The target is a DUF6275 family protein from Gemmiger, and this is its sequence as modelled: MNEKDFTDRVRQMVSDYTNEHLDPTDGKRIRPEDVFIVWQCKTLQNSKAMASTVLPDGMYYEVTYDGDKHRFYLDAYKKFENRCIPA

The binder is an antibody Fv, given here as VH and then VL, with residues numbered sequentially along each chain: VH: EVQLLESGGGLVQPGGSLRLSCAASGFPVSINDMNWVRQAPGKGLEWVSSINVLLNANYYADSLKGRFTISRDNSKNTLYLQMNSLRAEDTAVYYCARSAGVSIDIWGQGTLVTVSS VL: QSVLTQPPSASGTPGQRVTISCTGTSSDLGADFLVSWYQQLPGTAPKLLIYGNRFRASGVPNRFSGSKSGTSASLAISGLRSEDFADYYCGTLDLSVMKWVFGGGTRLEIK

This is the structural model for those sequences.
Amino acid sequence: MNEKDFTDRVRQMVSDYTNEHLDPTDGKRIRPEDVFIVWQCKTLQNSKAMASTVLPDGMYYEVTYDGDKHRFYLDAYKKFENRCIPA
Amino acid sequence: EVQLLESGGGLVQPGGSLRLSCAASGFPVSINDMNWVRQAPGKGLEWVSSINVLLNANYYADSLKGRFTISRDNSKNTLYLQMNSLRAEDTAVYYCARSAGVSIDIWGQGTLVTVSS
Amino acid sequence: QSVLTQPPSASGTPGQRVTISCTGTSSDLGADFLVSWYQQLPGTAPKLLIYGNRFRASGVPNRFSGSKSGTSASLAISGLRSEDFADYYCGTLDLSVMKWVFGGGTRLEIK
């Protein structure tokens, strides 16, 4: 899958997931253009991106394309803890 | 209640140093993106520095890199800005601010730094 | 590095509608950057009004609205009130370098 097709699918998948989990009384909906890619990479048949949205909900999304099985995985998470550990 | 309270501003000679503090309450600094934004008297907003927690990286405005250091102490829920080799053009109100997504949603009241020439 | 351009001033009369523009001028920023708007009342800290081009922050009246087309964003304020006298800034996170950029600000006068 080329890079543009992958990022287009990431934006669509993340926006769809986000809209499915919005509070229905809030009335907000986002579009694929409201998703931004924090980083991405490609290794052989596989692609991965980390994305977030315009919403101030603290959510991050990791989307993986498995090129061997032609499927996507979407992981939704919030950061629980961050520690600074001296080397 | 979410709040940010800056302290440590004051009058300093050119070439001097100051450390600004920002006490956060109502949320942990350890998992939120934090920023310093300054405003010179009568001028606009100028971003100074950020800690990005997703990338675990610190970022600085190009003109300030090397003189200022952003840091935090998670146990005290406090953000810091160490300012060295201060110049008259660093005179400004310094705001502590939290960002989320692509916006800066929480601002402190600011602390004034005056660098006399 | 002012990559976001705003007019230095704008004015309107009570009850009218005003728009304030914010235009990206840097090729590094591109056309798909996301804009936030901030209000700074005299002598106070900035306050978030609009995020993600068009979403109102919590507690912001619906007479404030945002939009963006290509590299040009707008903040619209309808039903102008004397309390809307403030400086208004646009801002964006430049994702290519993970650095914030602000426009130069627009002083809104209520006549």
């Amino acid at each position: 899958m080329n890079e543009k097709d992958f990022t287009d699918r990431v934006r669509q998948m993340v926006s769809d997931y986000t809209n499915e989990h919005l509070d229905p009384t809030d009335g907000k909906r986002i579009r694929p253009e409201d998703v931004f890619i924090v980083w991405q990479c490609k290794t052989l048949q596989n692609s991965k991106a980390m994305a977030s949205t315009v919403l101030p909900d603290g959510m991050y999304y990791e989307v993986t394309y498995d090129g061997d099985k032609h499927r996507f995985y979407l992981d939704a998470y919030k950061k629980f803890e961050n520690r600074c550990i001296p080397a | 209640e979410v709040q940010l309270l800056e302290s440590g501003g004051g009058l300093v000679q050119p070439g001097g140093s100051l450390r600004l503090s920002c006490a956060a309450s109502g949320f942990p600094v350890s998992i939120n993106d934090m920023n310093w934004v300054r405003q010179a008297p009568g001028k606009g907003l100028e971003w100074v520095s950020s800690i990005n927690v997703l990338l675990n990286a610190n970022y600085y405005a190009d003109s300030l890199k090397g003189r200022f250091t952003i840091s935090r102490d998670n146990s005290k829920n406090t953000l810091y800005l160490q300012m060295n080799s201060l110049r008259a053009e660093d005179t400004a109100v310094y705001y502590c601010a939290r960002s989320a997504g692509v916006s800066i949603d929480i601002w402190g009241q600011g602390t004034l730094v005056t660098v006399s020439s | 590095q002012s990559v976001l351009t705003q007019p230095p001033s704008a004015s309107g009369t009570p009850g009218q509608r005003v728009t304030i523009s914010c235009t990206g001028t840097s090729s590094d920023l591109g056309a798909d950057f996301l804009v936030s708007w901030y209000q700074q009342l005299p002598g106070t800290a900035p306050k978030l009004l609009i995020y993600g081009n068009r979403f109102r922050a919590s507690g912001v009246p619906n007479r404030f609205s945002g939009s963006k087309s290509g590299t040009s964003a707008s903040l619209a304020i309808s039903g102008l009130r004397s309390e809307d006298f403030a400086d208004y800034y646009c801002g964006t996170l430049d994702l290519s370098v993970m650095k914030w950029v602000f426009g130069g600000g627009t002083r809104l006068e209520i006549k």

Everything that follows is computed, not measured: the structures are predictions, and each effect on binding is inferred from how a structure prediction model rated the interface.

The first round made a single edit, S30L in VH. Ser30 sits in CDR-H1, where it made only light contact with the target's Asn82. Before each outcome, it is worth pausing to guess. This edit gave a poorer predicted binder, and the starting design remained the parent. The model found no reliable placement for the new leucine, so there are no new contacts to read. A plausible reason is polarity: leucine is greasy and cannot hydrogen-bond, which is a poor match for an asparagine.

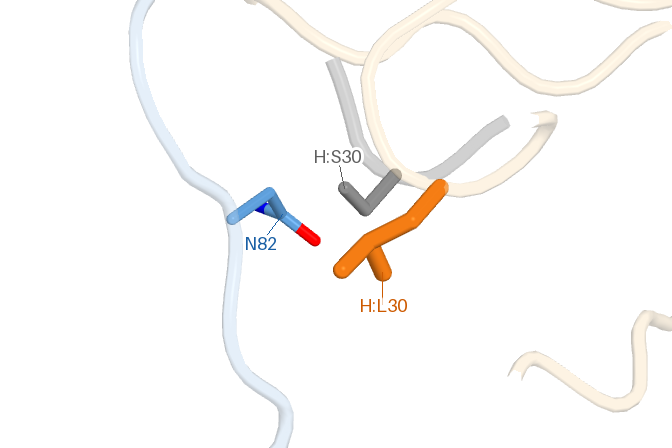
VH S30L near the target's Asn82, with the old side chain in gray, the new one in orange and the target in blue. Throughout, dashed lines are the polar contacts of just the one model drawn; some don't hold up in repeat predictions, and the text doesn't count them.

The next round stayed in CDR-H1 with D33Y in VH. In the parent, Asp33 just grazed the target's Tyr60. The edit was predicted to be damaging, though not drastically so, and it was dropped. Tyr33 could not be placed with confidence either. Tyrosine is much bulkier than aspartate and has no charge, so it may simply not have suited the space that Asp33 occupied.

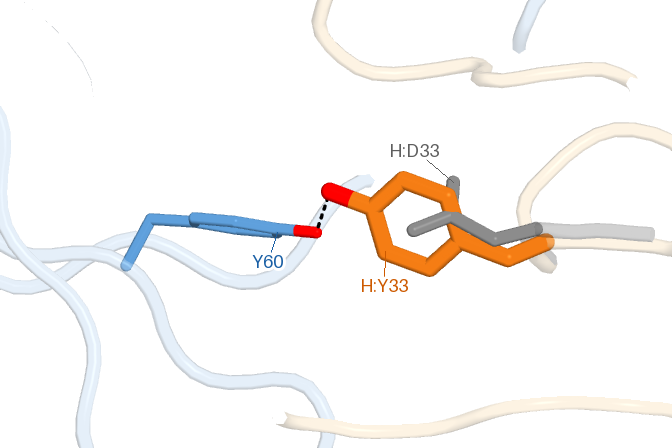
VH D33Y, drawn with the target's Tyr60.

Then came two VH edits together, S30Y and V53D. Ser30 still had its slight contact with the target's Asn82. Val53, in CDR-H2, lay against the target's Lys79 and also hydrogen-bonded to it through its own backbone. The pair made a much poorer predicted binder, and the parent was kept. Neither new side chain settled into a dependable position. An aspartate near a lysine sounds attractive on charge, but that attraction evidently did not rescue the pair, and the round cannot say which edit did the harm.

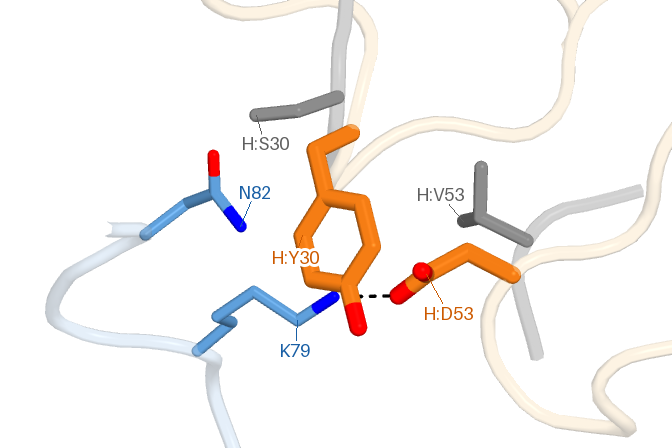
VH S30Y and V53D, with the target's Lys79 and Asn82.

Position 53 came up again, this time as V53N, joined by G101S, also in VH. Val53 had the Lys79 contacts just described. Gly101, in CDR-H3, brushed the target's Phe36, Thr53 and Leu55. This pair was a better predicted binder, so both edits were carried forward into a new parent. Asn53 kept the backbone hydrogen bond to Lys79 and added one from its side chain, while Ser101 hydrogen-bonded to the backbone of the target's Thr53. VH Leu55 lost its contact with the target's Val38 along the way. The likely gain is in polar partners, since valine and glycine have no side-chain group that can hydrogen-bond, but the two edits were not separated.

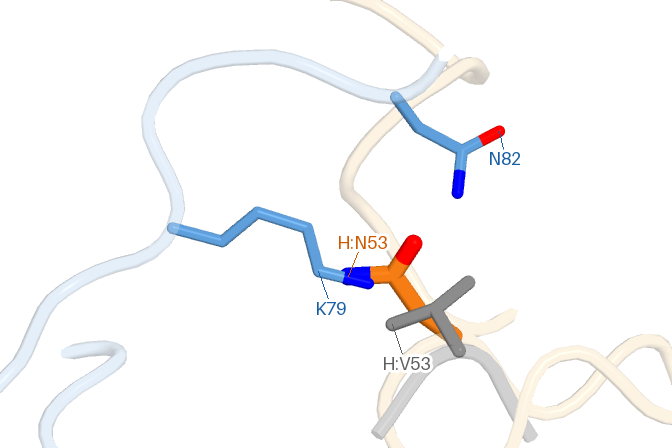
VH V53N, shown with the target's Lys79 and Asn82.

Attention moved to VL, with R54I and L95Y. Arg54, in CDR-L2, formed a salt bridge with the target's Asp34, hydrogen-bonded to the backbone of Arg29 and lay against Arg31, whose positive charge matches its own. Leu95, in CDR-L3, rested on the target's Phe36. Together the edits were predicted to be severely damaging, and neither was kept. Neither replacement had a trustworthy pose. Isoleucine carries no charge and so cannot hold a salt bridge to Asp34, which may be part of the cost; how much Tyr95 added is unknown.

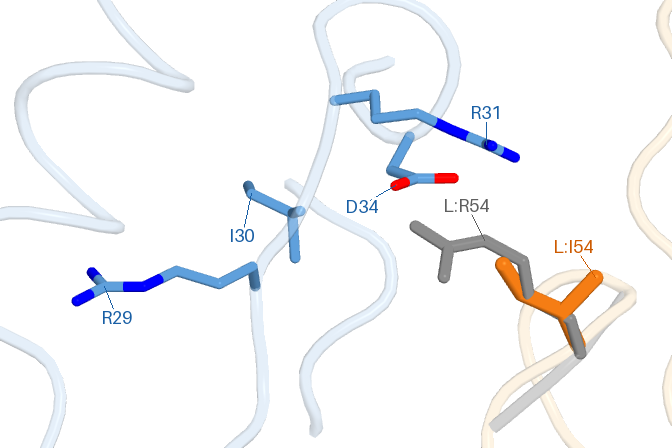
VL R54I laid onto the earlier design's pose, with the target's Arg29, Ile30, Arg31 and Asp34.

Back in VH, the next round paired L55F with S101Q. Leu55, in CDR-H2, had no steady contact with the target in this parent, and Ser101 had its one hydrogen bond to the backbone of Thr53. The result was a better predicted binder, and both edits joined the parent. Phe55 now lay against the target's Val38 and Trp39. Gln101 touched Phe36 and Gly58 and hydrogen-bonded widely: to Ser52 and Asp57, and to the backbone of Leu55, Gly58 and Met59. A larger hydrophobic ring and a longer polar side chain could each have helped, and this round alone could not divide the credit.

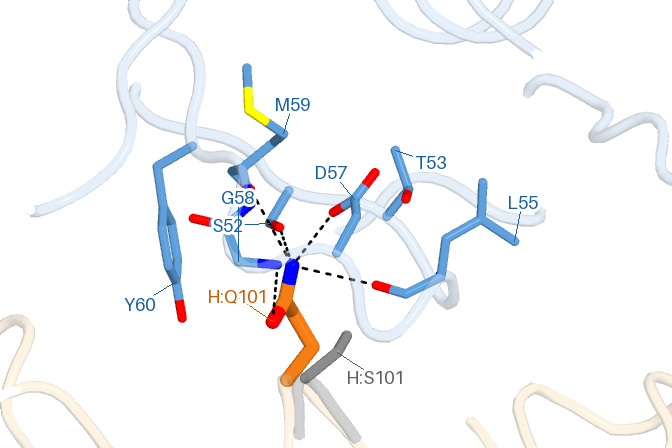
VH S101Q, surrounded by the target's Ser52, Thr53, Leu55, Asp57, Gly58, Met59 and Tyr60.

Two VL edits followed, L34F and G52D. Leu34, in CDR-L1, sat against the target's Phe36 and Val54. Gly52, in CDR-L2, came only marginally close to the target's Asp34 and Val54. The pair was a far poorer predicted binder, and the parent was unchanged. Neither new residue was placed reliably. One possibility is crowding at position 52, where glycine has no side chain and any replacement adds bulk, but with two edits at once that stayed a suspicion.

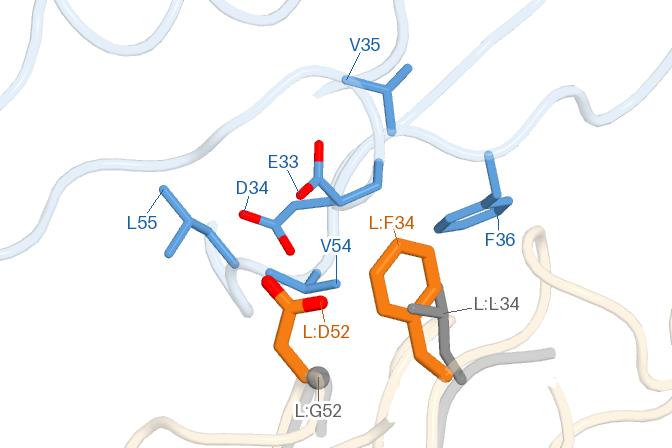
VL L34F and G52D laid onto the earlier design's pose, with the target's Glu33, Asp34, Val35, Phe36, Val54 and Leu55.

The next round was a single edit, Q101S in VH, which took position 101 back to serine while leaving Phe55 in place. At stake was Gln101's whole set of contacts, from Phe36 and Ser52 to Met59. The edit was predicted to be tolerated: the outcome was about the same, and the parent kept its glutamine. Ser101 went back to one hydrogen bond with the backbone of Thr53. So the many contacts of Gln101 seemed to be worth little in the prediction, which suggests that L55F accounted for most of the earlier gain.

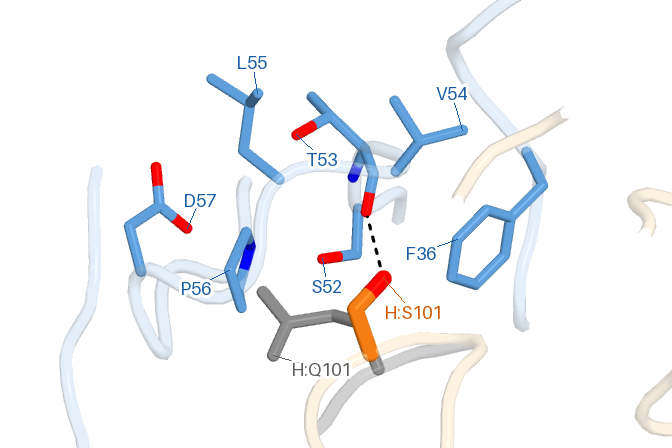
VH Q101S, with the target's Phe36, Ser52, Thr53, Val54, Leu55, Pro56 and Asp57.

Then N56S in VH was combined with G52E in VL. Asn56, in CDR-H2, hydrogen-bonded to the target's Asn82, while Gly52 still had only its faint contact with Asp34 and Val54. This was a much poorer predicted binder, and the parent stood. The model gave no firm position for either side chain. Glutamate is far larger than glycine, so crowding is again a fair guess, though the shorter Ser56 may have cost something too.

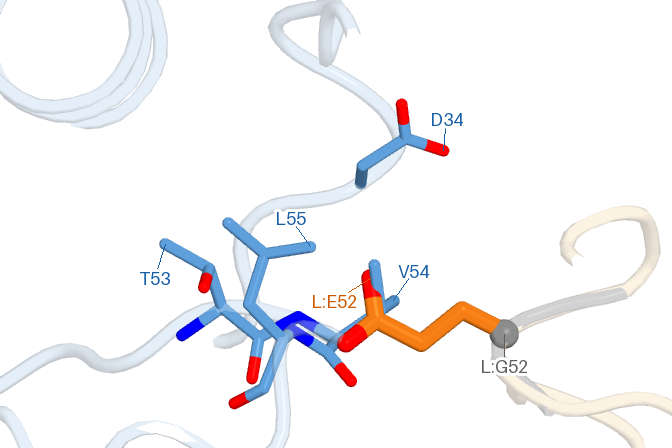
VL G52E laid onto the earlier design's pose, with the target's Asp34, Thr53, Val54 and Leu55.

The following round tried N53D in VH with D32S in VL. Asn53 hydrogen-bonded to Lys79 through its backbone, and VL Asp32, in CDR-L1, formed a salt bridge with the target's Arg11. The two together were predicted to be damaging, and the parent was retained. This time the poses were readable. Asp53 did form a salt bridge with Lys79, but Ser32 lost the one to Arg11 and only skimmed Phe36. VL Phe55 gained contact with Asp34, while VH Leu54 lost Met50 and VH Phe55 lost Trp39. Trading one charge pair for another probably brought no net benefit, although the edits were not tested apart.

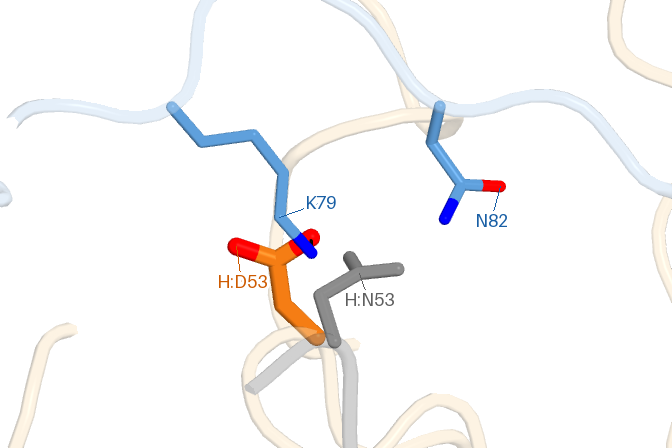
VH N53D, beside the target's Lys79 and Asn82.

Next were V102L in VH and G52T in VL. Val102, in CDR-H3, nestled against the target's Phe36 and Val54; Gly52 was as before. The pair was predicted to be highly damaging and went no further. Neither residue had a confident placement. Both edits add bulk, and there may have been little room for it, but the round does not show where the trouble lay.

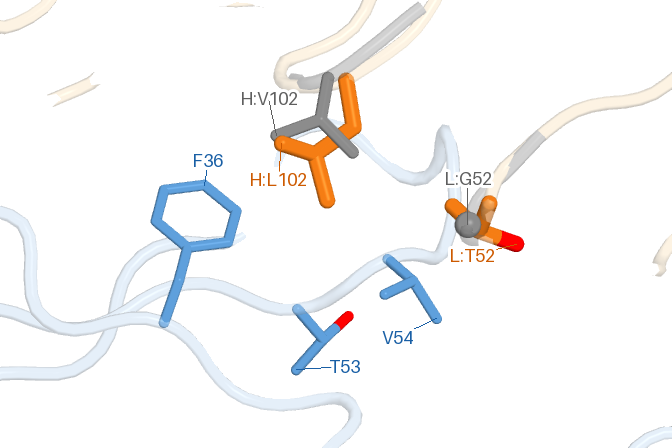
VH V102L and VL G52T, with the target's Phe36, Thr53 and Val54.

A100N in VH and L95I in VL were tried next. Ala100, in CDR-H3, touched the target's Pro56, and Leu95 touched Phe36. Again the outcome was a far poorer predicted binder, and the parent did not change. The new side chains were not reliably positioned. Asparagine is polar where alanine had met a proline, which may have hurt. Isoleucine is as hydrophobic as leucine but differently shaped, and its share cannot be told.

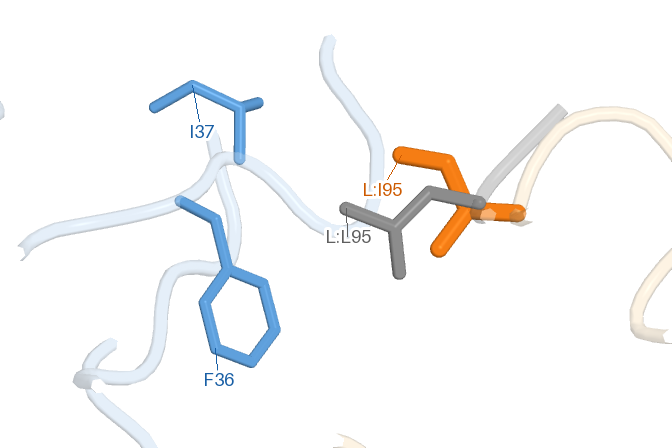
VL L95I, with the target's Phe36 and Ile37.

The round after that joined I31L in VH to G52A in VL. Ile31, in CDR-H1, lay on the target's Lys79 and Glu81, and Gly52 was still close to bare of contacts. Mild as both edits look, the design was a much poorer predicted binder, and the parent held. Leu31 kept both contacts and added Phe80, and Ala52 now reached Val54. Elsewhere, VH Phe55 lost Trp39, and Gln101 lost Phe36 and its bond to the backbone of Leu55. These modest shifts do not explain so large a drop.

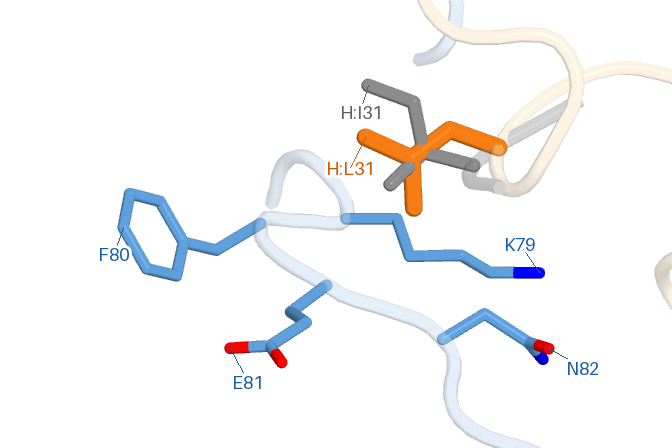
VH I31L, with the target's Lys79, Phe80, Glu81 and Asn82.

Two neighboring VL residues changed next, Y51I and G52I. Tyr51, a framework residue, hydrogen-bonded to the target's Lys28 and lay against Val54 and Pro56. The double edit was predicted to be severely damaging and was discarded. Neither isoleucine was placed with confidence. An isoleucine side chain cannot hydrogen-bond to Lys28 as tyrosine can, which probably contributed, with the bulk at position 52 a second suspect.

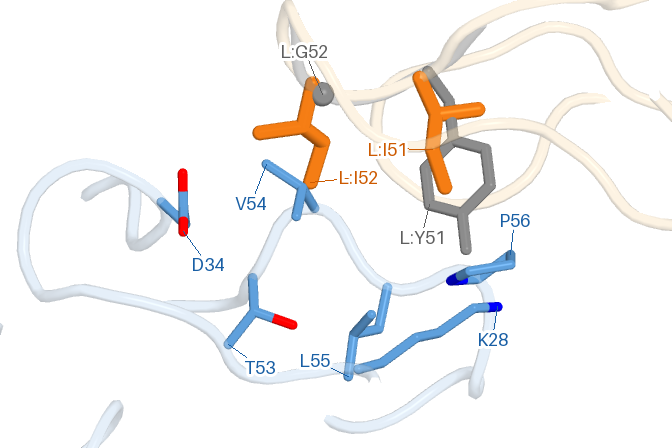
VL Y51I and G52I laid onto the earlier design's pose, with the target's Lys28, Asp34, Thr53, Val54, Leu55 and Pro56.

L54D in VH then came with G52T in VL. Leu54, in CDR-H2, sat among the target's Val38, Met50 and Tyr60. The pair made a far poorer predicted binder, leaving the parent in place. No dependable pose emerged for either. A charged aspartate is a bad exchange for leucine in a largely hydrophobic pocket, though Thr52 had also been present in an earlier poor design.

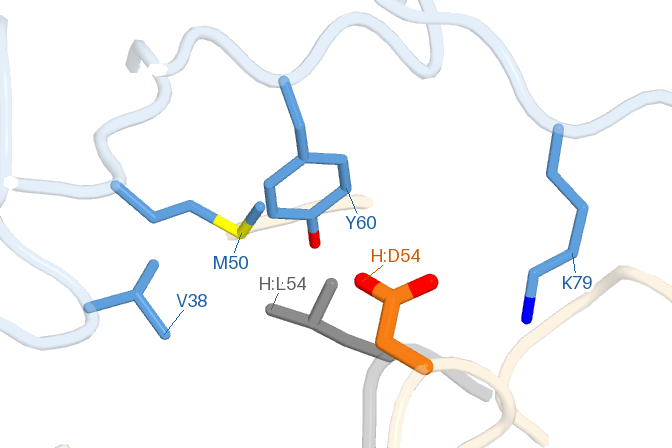
VH L54D laid onto the earlier design's pose, with the target's Val38, Met50, Tyr60 and Lys79.

V102E in VH was paired with Y51F in VL. Val102 had its hydrophobic contacts with Phe36 and Val54, and Tyr51 its hydrogen bond to Lys28. This, too, was predicted to be strongly damaging, and the parent survived. Glu102 still touched Phe36 and Val54. Phe51 kept Val54 and Pro56 and gained contact with Leu55 and Lys28, but not the hydrogen bond. VH Asn53 and Asn56 picked up hydrogen bonds to Lys79, and Gln101 reached Tyr60. The contact count therefore hid the problem; a likely one is the negative charge set against hydrophobic residues.

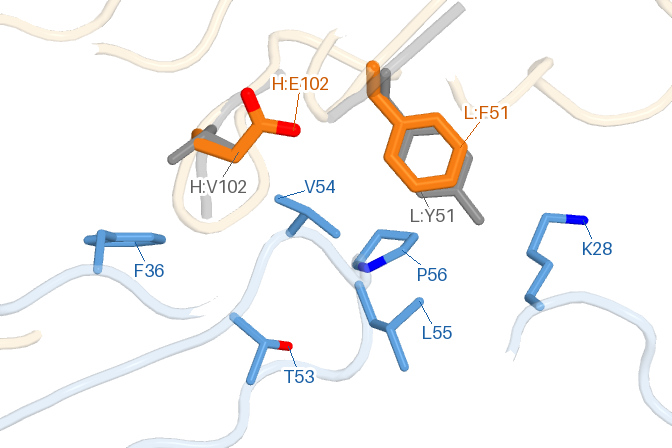
VL Y51F and VH V102E, with the target's Lys28, Phe36, Thr53, Val54, Leu55 and Pro56.

L34F in VL then returned, this time alone, with Gly52 untouched. Leu34 was in contact with Phe36 and Val54, as before. On its own the edit was predicted to be advantageous, and it was carried forward. Phe34 held both contacts and added Asp34, even though VH Phe55 lost Trp39 and Gln101 lost Phe36 and the backbone of Leu55. A bigger aromatic side chain probably covers this hydrophobic patch better. The result also throws suspicion for the earlier failure on G52D, or on the combination.

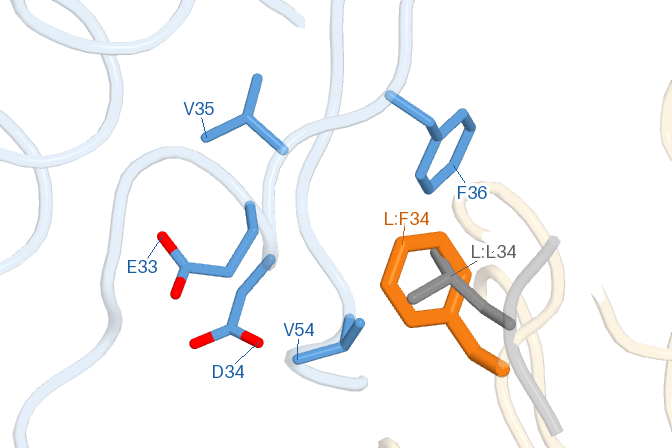
VL L34F, with the target's Glu33, Asp34, Val35, Phe36 and Val54.

That design was the overall best. It carries V53N, L55F and G101Q in VH and L34F in VL, and it is a far better predicted binder than the start, although the model's confidence in the interface is only moderate: VH: EVQLLESGGGLVQPGGSLRLSCAASGFPVSINDMNWVRQAPGKGLEWVSSINNLFNANYYADSLKGRFTISRDNSKNTLYLQMNSLRAEDTAVYYCARSAQVSIDIWGQGTLVTVSS VL: QSVLTQPPSASGTPGQRVTISCTGTSSDLGADFFVSWYQQLPGTAPKLLIYGNRFRASGVPNRFSGSKSGTSASLAISGLRSEDFADYYCGTLDLSVMKWVFGGGTRLEIK

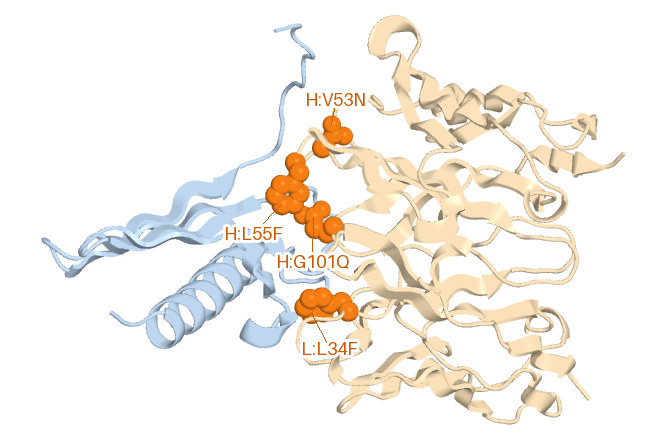
The whole final complex, with the target in pale blue, the binder in pale orange and the side chains that differ from the start as orange spheres.

So what does this target want from a binder? The predictions favor a hydrophobic center with polar and charged contacts around it. At the center, VH Leu54 and Phe55 meet Val38, VH Val102 and VL Phe34 meet Phe36 and Val54, and VL Leu95 meets Phe36. These positions call for hydrophobic side chains, with an aromatic one favored at VL 34 and probably at VH 55. Charge at VH 54 or 102 looked harmful, and so did changes of size or shape at VH 102 and VL 95, though always alongside another edit.

Around that center, the predictions favor VL Arg54 facing Asp34, VL Asp32 facing Arg11, VL Tyr51 bonding to Lys28, and VH Asn56 bonding to Asn82. At VH 53, near Lys79, asparagine did well in company, while aspartate sat in two poorer designs, each with a second edit. VH 101 was forgiving: serine and glutamine came out about equal. VH 30 is best left as serine and VH 33 as aspartate, since single edits there were poorer. Above all, the predictions favor leaving VL Gly52 alone. Aspartate, glutamate, threonine, alanine and isoleucine all appeared in far poorer designs. Each had a partner edit, but the partner of aspartate, L34F, proved advantageous by itself.